# Reviewing a minibinder against a core-binding domain protein

This site on the core-binding (CB) domain-containing protein of Schaedlerella arabinosiphila posed a problem of mixed chemistry. A partner had to cover a largely helical surface on which exposed aromatic and aliphatic side chains lay beside charges of both signs.

Target sequence: MTVSRRCQMSKKDTALFWDTAHRYLDHYLKVIRQVSRHTIDSYRDCLNSFINYLDEVGHVSRKTISFHNFEKETLKRYQSWMVTERSLAPKTCNLRMTAIRALLEYAAQEYLWIMPFYTDAW

Starting 90-residue minibinder: MESFREIRRYYREKYSDDRALILAFLEWVQQGGPDDEDVTDEILERVKRVLRRNYGSSLRIIKRQLRRYARKFPGKRKFRRKMRKFLRSL

Predicted complex (target, then binder):
Amino acid sequence: MTVSRRCQMSKKDTALFWDTAHRYLDHYLKVIRQVSRHTIDSYRDCLNSFINYLDEVGHVSRKTISFHNFEKETLKRYQSWMVTERSLAPKTCNLRMTAIRALLEYAAQEYLWIMPFYTDAW
Amino acid sequence: MESFREIRRYYREKYSDDRALILAFLEWVQQGGPDDEDVTDEILERVKRVLRRNYGSSLRIIKRQLRRYARKFPGKRKFRRKMRKFLRSL
Repeated sequence: MTVSRRCQMSKKDTALFWDTAHRYLDHYLKVIRQVSRHTIDSYRDCLNSFINYLDEVGHVSRKTISFHNFEKETLKRYQSWMVTERSLAPKTCNLRMTAIRALLEYAAQEYLWIMPFYTDAW
Repeated sequence: MESFREIRRYYREKYSDDRALILAFLEWVQQGGPDDEDVTDEILERVKRVLRRNYGSSLRIIKRQLRRYARKFPGKRKFRRKMRKFLRSL
């Protein structure tokens, strides 16, 4: 029965991630922080870029992604990959990392267990 | 609702002992300290040591969030007393 319990926790974690990311972009940034549509679209694109990286390079599908995939070493590999494999400008890389850290900051206030991931990302 | 022992076992499959301890503790606090007999004084002392060692620069933020979550459970007097003592010594 351990497989069933662990499968349920994994699905809960994935649902939590997508729910949190959607609430962050569609409510928190728009309504609470009242940032521009341009900034919201920019952050969405930045977060999508990391999600695509996890799927294509990290072998973490959109069906299994969770905040557990925002580990310090994964973020370091993403930073390195953006520079070495994608040759992205420093400004772009910094913006993408800023978007990830901002999502983690928001998520950590909603879900206390995410706090170490936020602190590790700084 | 998961007990602290169950949550810790789950995380030990993915993380080091110290990381699993912290993640389980944080989830336990967020749930209002279910089965608080599992979170002994010995466990709390170890949590403090790991937080100071691995998260020292972020303790202010972590303490604020722990206080905020403990306040969500006004009827859980034993849990609240345990958390106040913990935070005072952290």

All structures, and all gains or losses in binding, were computed rather than measured. Each trial modified the baseline, the best design up to that point. Residues belong to the binder unless marked as the target's.

## 1. Q65L

Against the target, the Q65L variant was predicted to perform worse than the baseline and was dropped. In helix 4, glutamine had rested against target M115, whereas leucine lay against target Q109 and L112. I62 replaced I61 on target M115, and S58 left target T119, suggesting that the added hydrophobicity unsettled the neighboring packing.

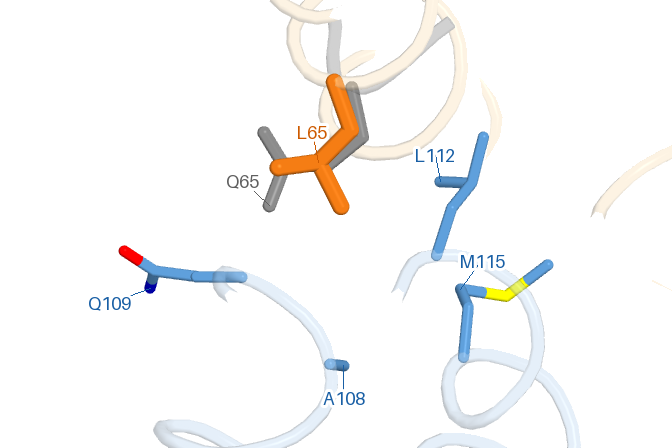
Q65L, with the old side chain gray, the new one orange, and target Q109, L112 and M115 blue. Dashes in these pictures mark polar contacts in a single prediction; the text follows the consensus of the predictions, so the two can differ.

## 2. L26I, I61V and L66M

The predicted effect of L26I, I61V and L66M was much weaker binding, so the baseline stood. In helix 2, β-branched I26 kept leucine's contacts with target L112 and W113 but lost target P116. In helix 4, the shorter V61 lost target M115. Although M66 engaged target L112, the binder shifted overall, perhaps because this patch was sensitive to side-chain shape.

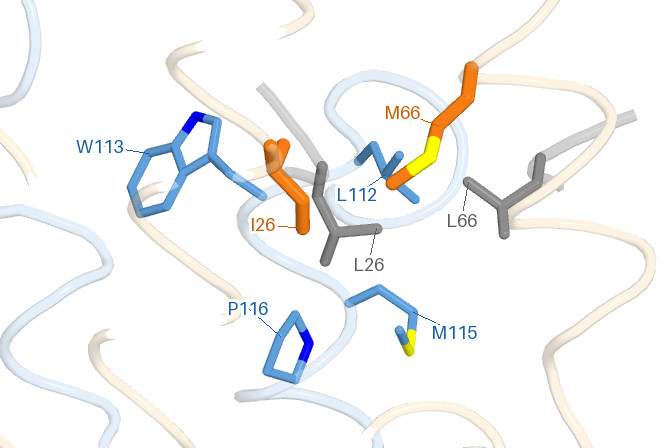
L26I and L66M beside target L112, W113, M115 and P116.

## 3. K14L and R19K

The modelled effect of K14L and R19K on binding was neutral, and neither was kept. Position 14 in helix 1 gave up only a glancing contact with target H68. In helix 2, K19 exchanged arginine's salt bridge to target D120 for packing against target F117, possibly an even trade.

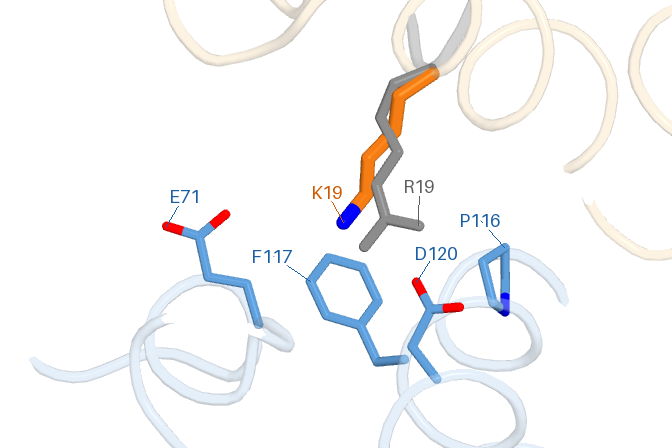
R19K near target E71, F117 and D120.

## 4. Y15F, L26V and Q30D

For predicted binding, Y15F, L26V and Q30D were very harmful and were discarded. Loop residue Y15 had hydrogen-bonded to target H68 and E71, L26 had covered the hydrophobic patch, and Q30 had reached the backbone of target E110 and L112. Each substitution trimmed a contacting side chain, but the variant could not be placed reliably, leaving the cause unresolved.

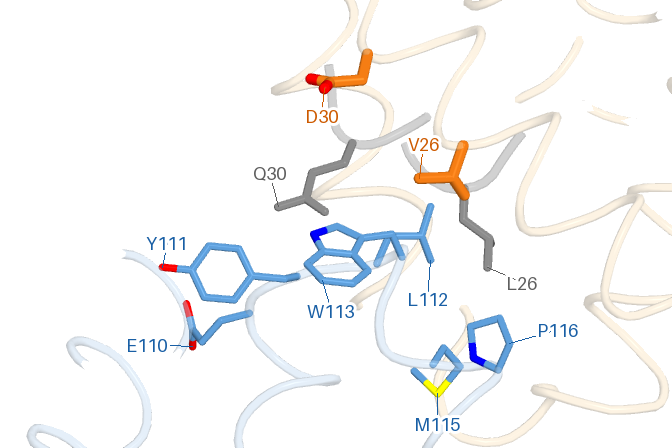
L26V and Q30D with target E110, Y111, L112 and W113.

## 5. R19Y, L26Y and E27Y

By the model's reckoning, the R19Y, L26Y and E27Y variant was a weaker binder, and the baseline remained. Along helix 2, Y19 reduced the salt bridge with target D120 to a hydrogen bond, Y26 additionally reached target M115, and Y27 stayed on target W113. Y55 and I61 lost target P116 and M115, respectively, so the rings may have crowded their neighbors.

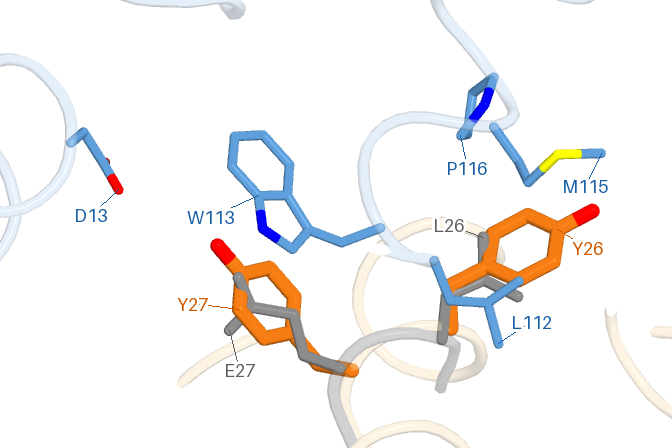
L26Y and E27Y beside target L112, W113, M115 and P116.

## 6. Y11E

Computed against the baseline, Y11E was positive for binding and was carried forward. Like tyrosine, this helix 1 glutamate lay against target H68, but it added a hydrogen bond there, while Y15 lost one. E2 also gained a salt bridge to target K12. The gains apparently outweighed the like charge of nearby target D13.

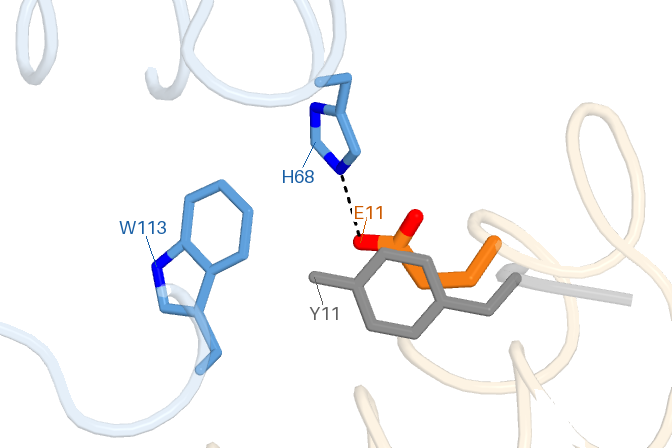
Y11E with target H68 and W113.

## 7. E13D, L23W and Y55V

The E13D, L23W and Y55V variant was predicted to perform far worse than the baseline and was dropped. E13 had paired with target R6, L23 had nestled against target W113 and F117, and Y55 in helix 3 had covered target P116. Lost reach or excess bulk could have been responsible, but no dependable binding arrangement emerged.

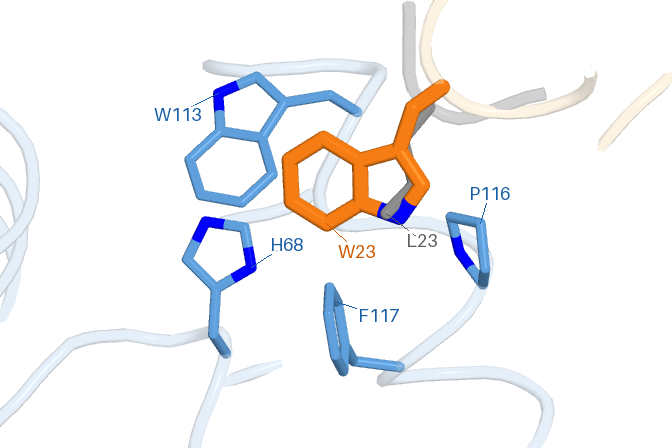
L23W near target W113, P116 and F117.

## 8. M1Y, Y10N and R19I

With M1Y, Y10N and R19I, binding was expected to become much weaker, and none was retained. Y10 had spanned target M1, R6 and M9 and hydrogen-bonded to target D13; the small asparagine merely grazed target M9. Uncharged I19 forfeited salt bridges to target E71 and D120, and terminal Y1 found no lasting partner. The losses at either 10 or 19 could have dominated.

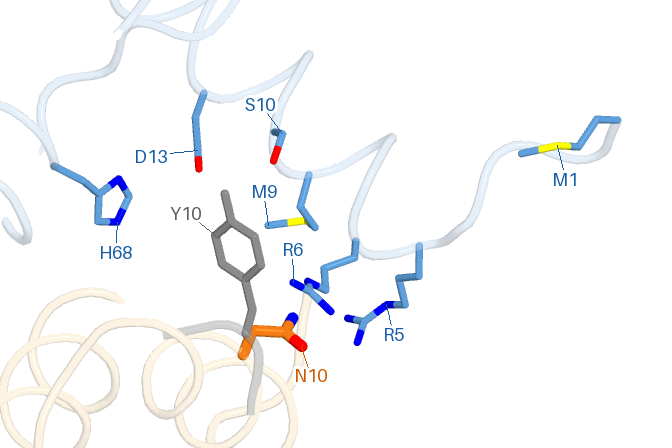
Y10N among target M1, R6, M9 and D13.

## 9. E11R and S58N

The computed effect of E11R and S58N was detrimental, so the baseline stood. R11 replaced a like-charge pairing with a salt bridge to target D13 and still engaged target H68, while loop residue 58 stayed on target T119. However, Y10 lost its hydrogen bond to target D13. Arginine may have competed for that carboxylate, although its effect was not isolated.

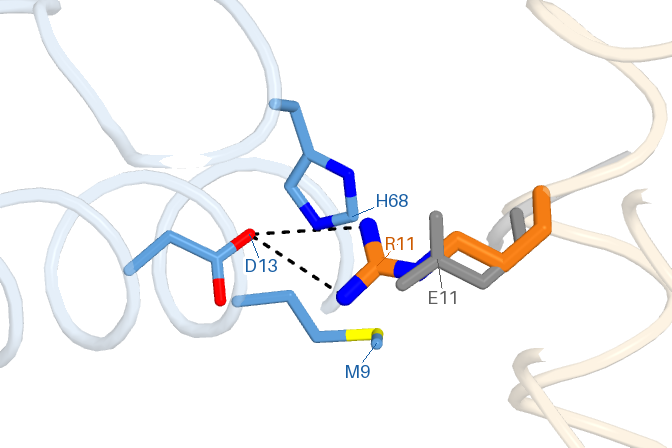
E11R beside target M9, D13 and H68.

## 10. Y10R, L26F and R68I

For modelled binding, Y10R, L26F and R68I were severely harmful and were rejected. They put a positive charge where tyrosine had met target R6, enlarged the residue on the hydrophobic patch, and removed the helix 4 side chain that had hydrogen-bonded to the backbone of target Q109. Without a trustworthy complex, these possible causes could not be separated.

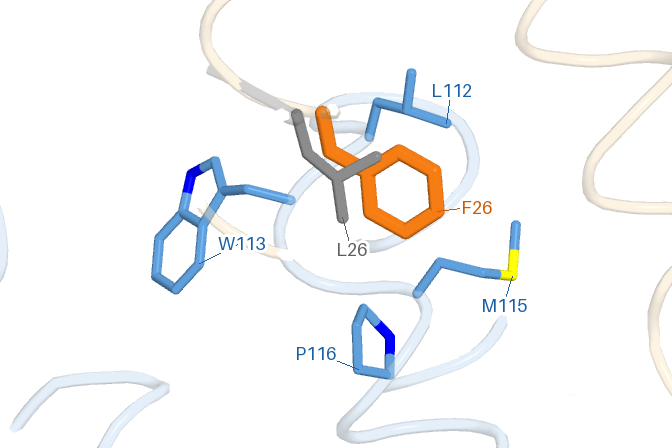
L26F with target L112, W113, M115 and P116.

## 11. Y15H and E27M

The model rated the Y15H and E27M variant about as good a binder as the baseline, which stayed in place. Histidine preserved tyrosine's packing against target H68, E71 and F117, hydrogen-bonding to target E71 instead of the backbone of target H68. M27 settled against target W113, which glutamate had only brushed, without a net benefit for the pair.

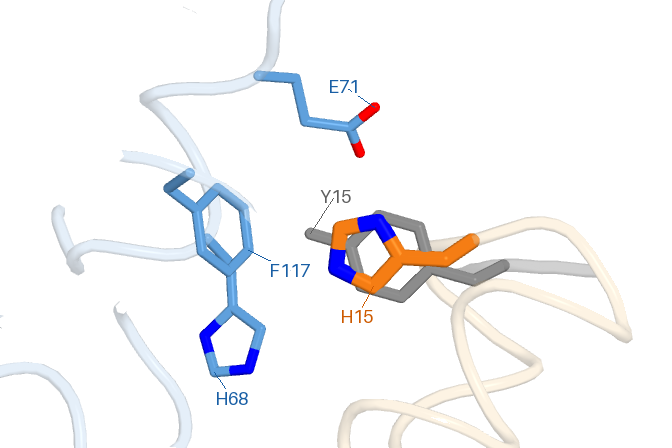
Y15H near target H68, E71 and F117.

## 12. R19K and E27M

The computed outcome of R19K and E27M was positive for binding, and both entered the baseline. K19 traded salt bridges with target E71 and D120 for contact with target F117, while M27 again met target W113. Flexible, nonpolar stretches of side chain plausibly suited these aromatic rings. Each substitution had appeared in a neutral pair, so neither could take sole credit.

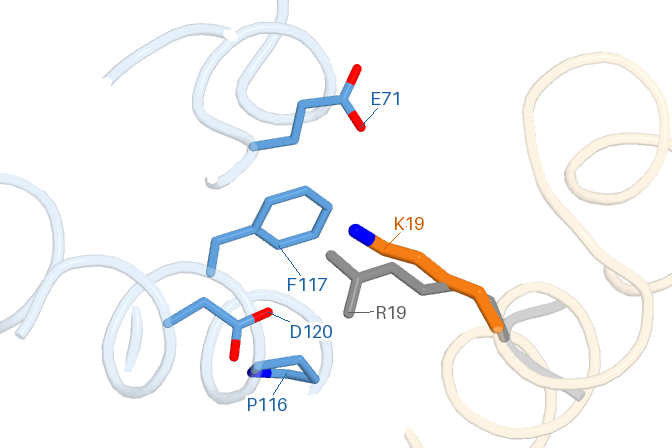
R19K beside target E71, F117 and D120.

## 13. E6D, Y10W and K14H

Against the target, the E6D, Y10W and K14H variant was expected to underperform the baseline and was set aside. The shorter D6 lost the salt bridge to target R5. W10 touched target R5 and M9 but lacked tyrosine's hydrogen bonds to target S10 and D13, and H14 left target H68. Helix 1 appeared to fit less well overall.

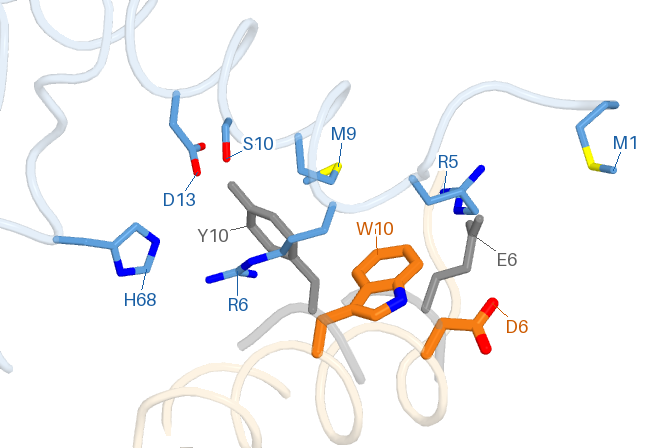
Y10W and E6D among target R5, M9, S10 and D13.

## 14. I7L, R9E and Q30E

The predicted effect of I7L, R9E and Q30E was stronger binding, and all were carried forward. Where arginine had scarcely reached target M1, E9 lay against it and hydrogen-bonded to its backbone. L7 remained marginal, and E30 preserved glutamine's contacts with target Y111 and L112. Glutamate may have suited the target's basic amino-terminal region, but R9E was not tested alone.

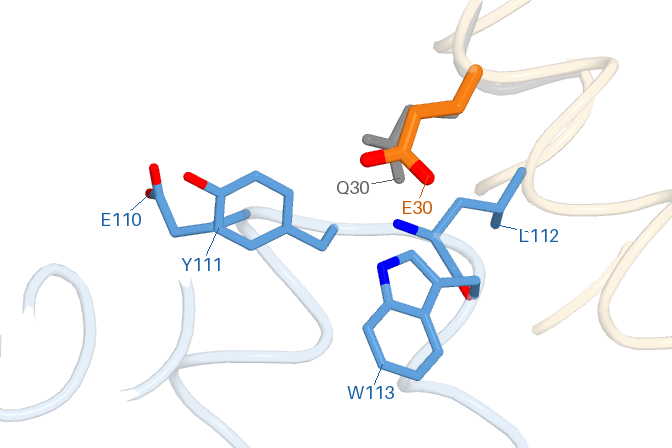
Q30E with target E110, Y111, L112 and W113.

## 15. L66I

The effect of L66I on modelled binding was neutral, and it was not adopted. Isoleucine turned a passing contact between this helix 4 position and target L112 into steady packing. That target residue was already well covered, which may explain the lack of benefit.

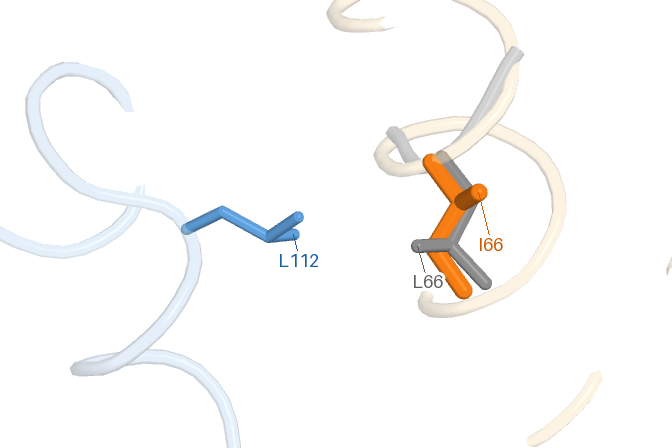
L66I beside target L112.

## 16. K14L and Q65L

For binding to the target, K14L and Q65L were predicted to be harmful and were dropped. L14 maintained lysine's contact with target H68, and L65 touched target L112 as well as M115. Yet S58 again left target T119, echoing Q65L alone, while E11 and K19 also lost packing.

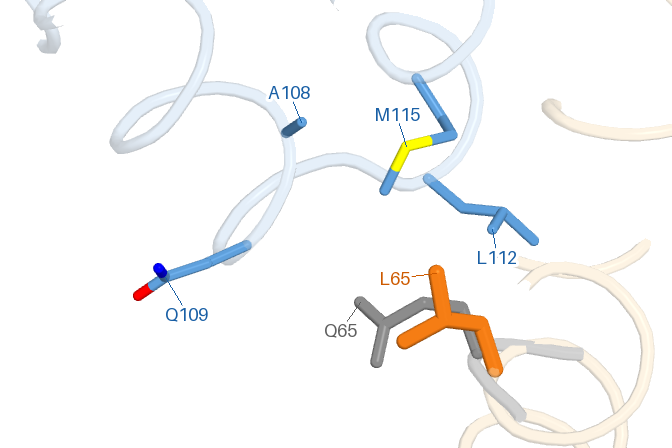
Q65L near target Q109, L112 and M115.

## 17. K14L

By the model's reckoning, K14L alone matched the baseline and was not kept. Leucine substituted for lysine against target H68, and K19 lost target F117 at no evident cost. This pointed to Q65L as the liability in the previous trial.

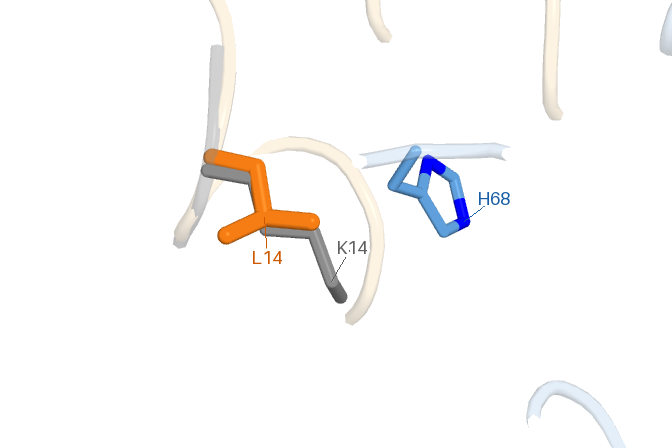
K14L beside target H68.

## 18. K14L and R60P

Computed against the baseline, K14L with R60P left binding essentially flat, so neither was adopted. L14 again lay against target H68, and position 60 made no sustained target contact before or after. Proline often disrupts helices, but was perhaps tolerated this near the start of helix 4.

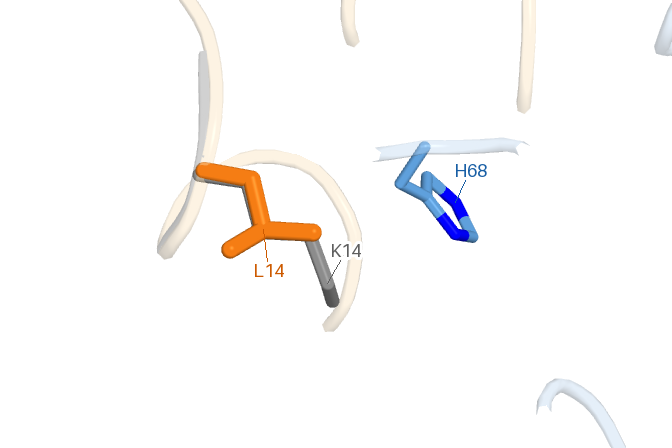
K14L with target H68.

## 19. Y15L, I61Q and Q65L

The Y15L, I61Q and Q65L variant was predicted to perform far worse than the baseline and was discarded. L15 still touched target H68 but lost tyrosine's hydrogen bond there and its contact with target F117. Q61 put a polar amide against target M115, and L65 repeated a previously unfavorable change. Contacts around helix 1 also disappeared, suggesting a disturbance across the interface.

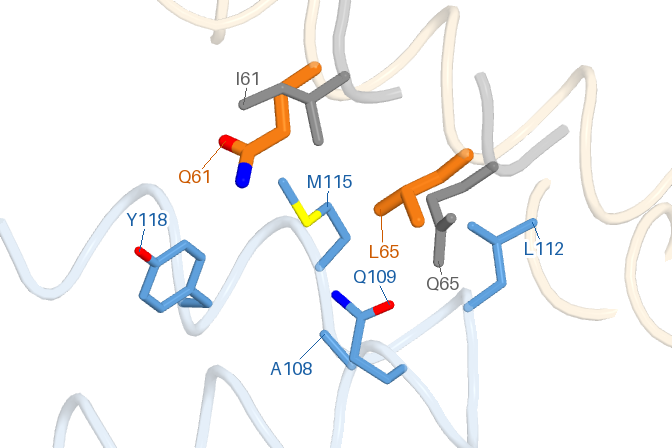
Q65L and I61Q near target L112, M115 and Y118.

## The resulting design and the target's preferences

The best design came from trial 14 and carried I7L, R9E, Y11E, R19K, E27M and Q30E. It was predicted to bind far better than the start, with a confidently modelled interface.

Final sequence: MESFRELREYEREKYSDDKALILAFLMWVEQGGPDDEDVTDEILERVKRVLRRNYGSSLRIIKRQLRRYARKFPGKRKFRRKMRKFLRSL

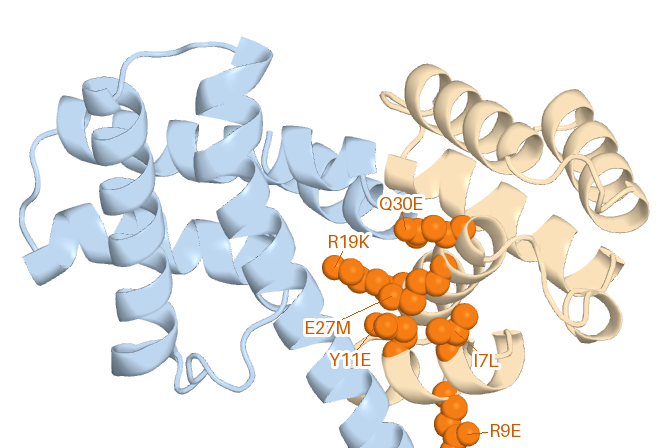
The final complex, with the target pale blue, the binder pale orange and side chains that differ from the start as orange spheres.

On the target's hydrophobic patch, the predictions favored closely fitted nonpolar side chains: L23 on target F117, L26 across target L112, W113 and P116, M27 on target W113, V29 on target L112, and I61 on target M115. Y55 added a ring against target P116, while E30, R68 and Y69 supplied hydrogen bonds to the target backbone.

Facing the target's basic amino-terminal region, they favored glutamates at 2, 6, 9 and 13 around Y10, whose ring and hydroxyl offered both packing and hydrogen bonding. Near target H68, they preferred glutamate to tyrosine at 11 and accepted a hydrogen-bonding ring at 15, with K19 reaching target E71 and F117. Positions 14, 60 and 66 tolerated some change.

The clearest substitution to avoid was Q65L, which was predicted to be unfavorable even alone. Replacing Y10 or L26 always accompanied weaker predicted binding, though these replacements were tried only in combination with other changes. Overall, the predictions favored preserving the fit of these residues over adding bulk or hydrophobicity.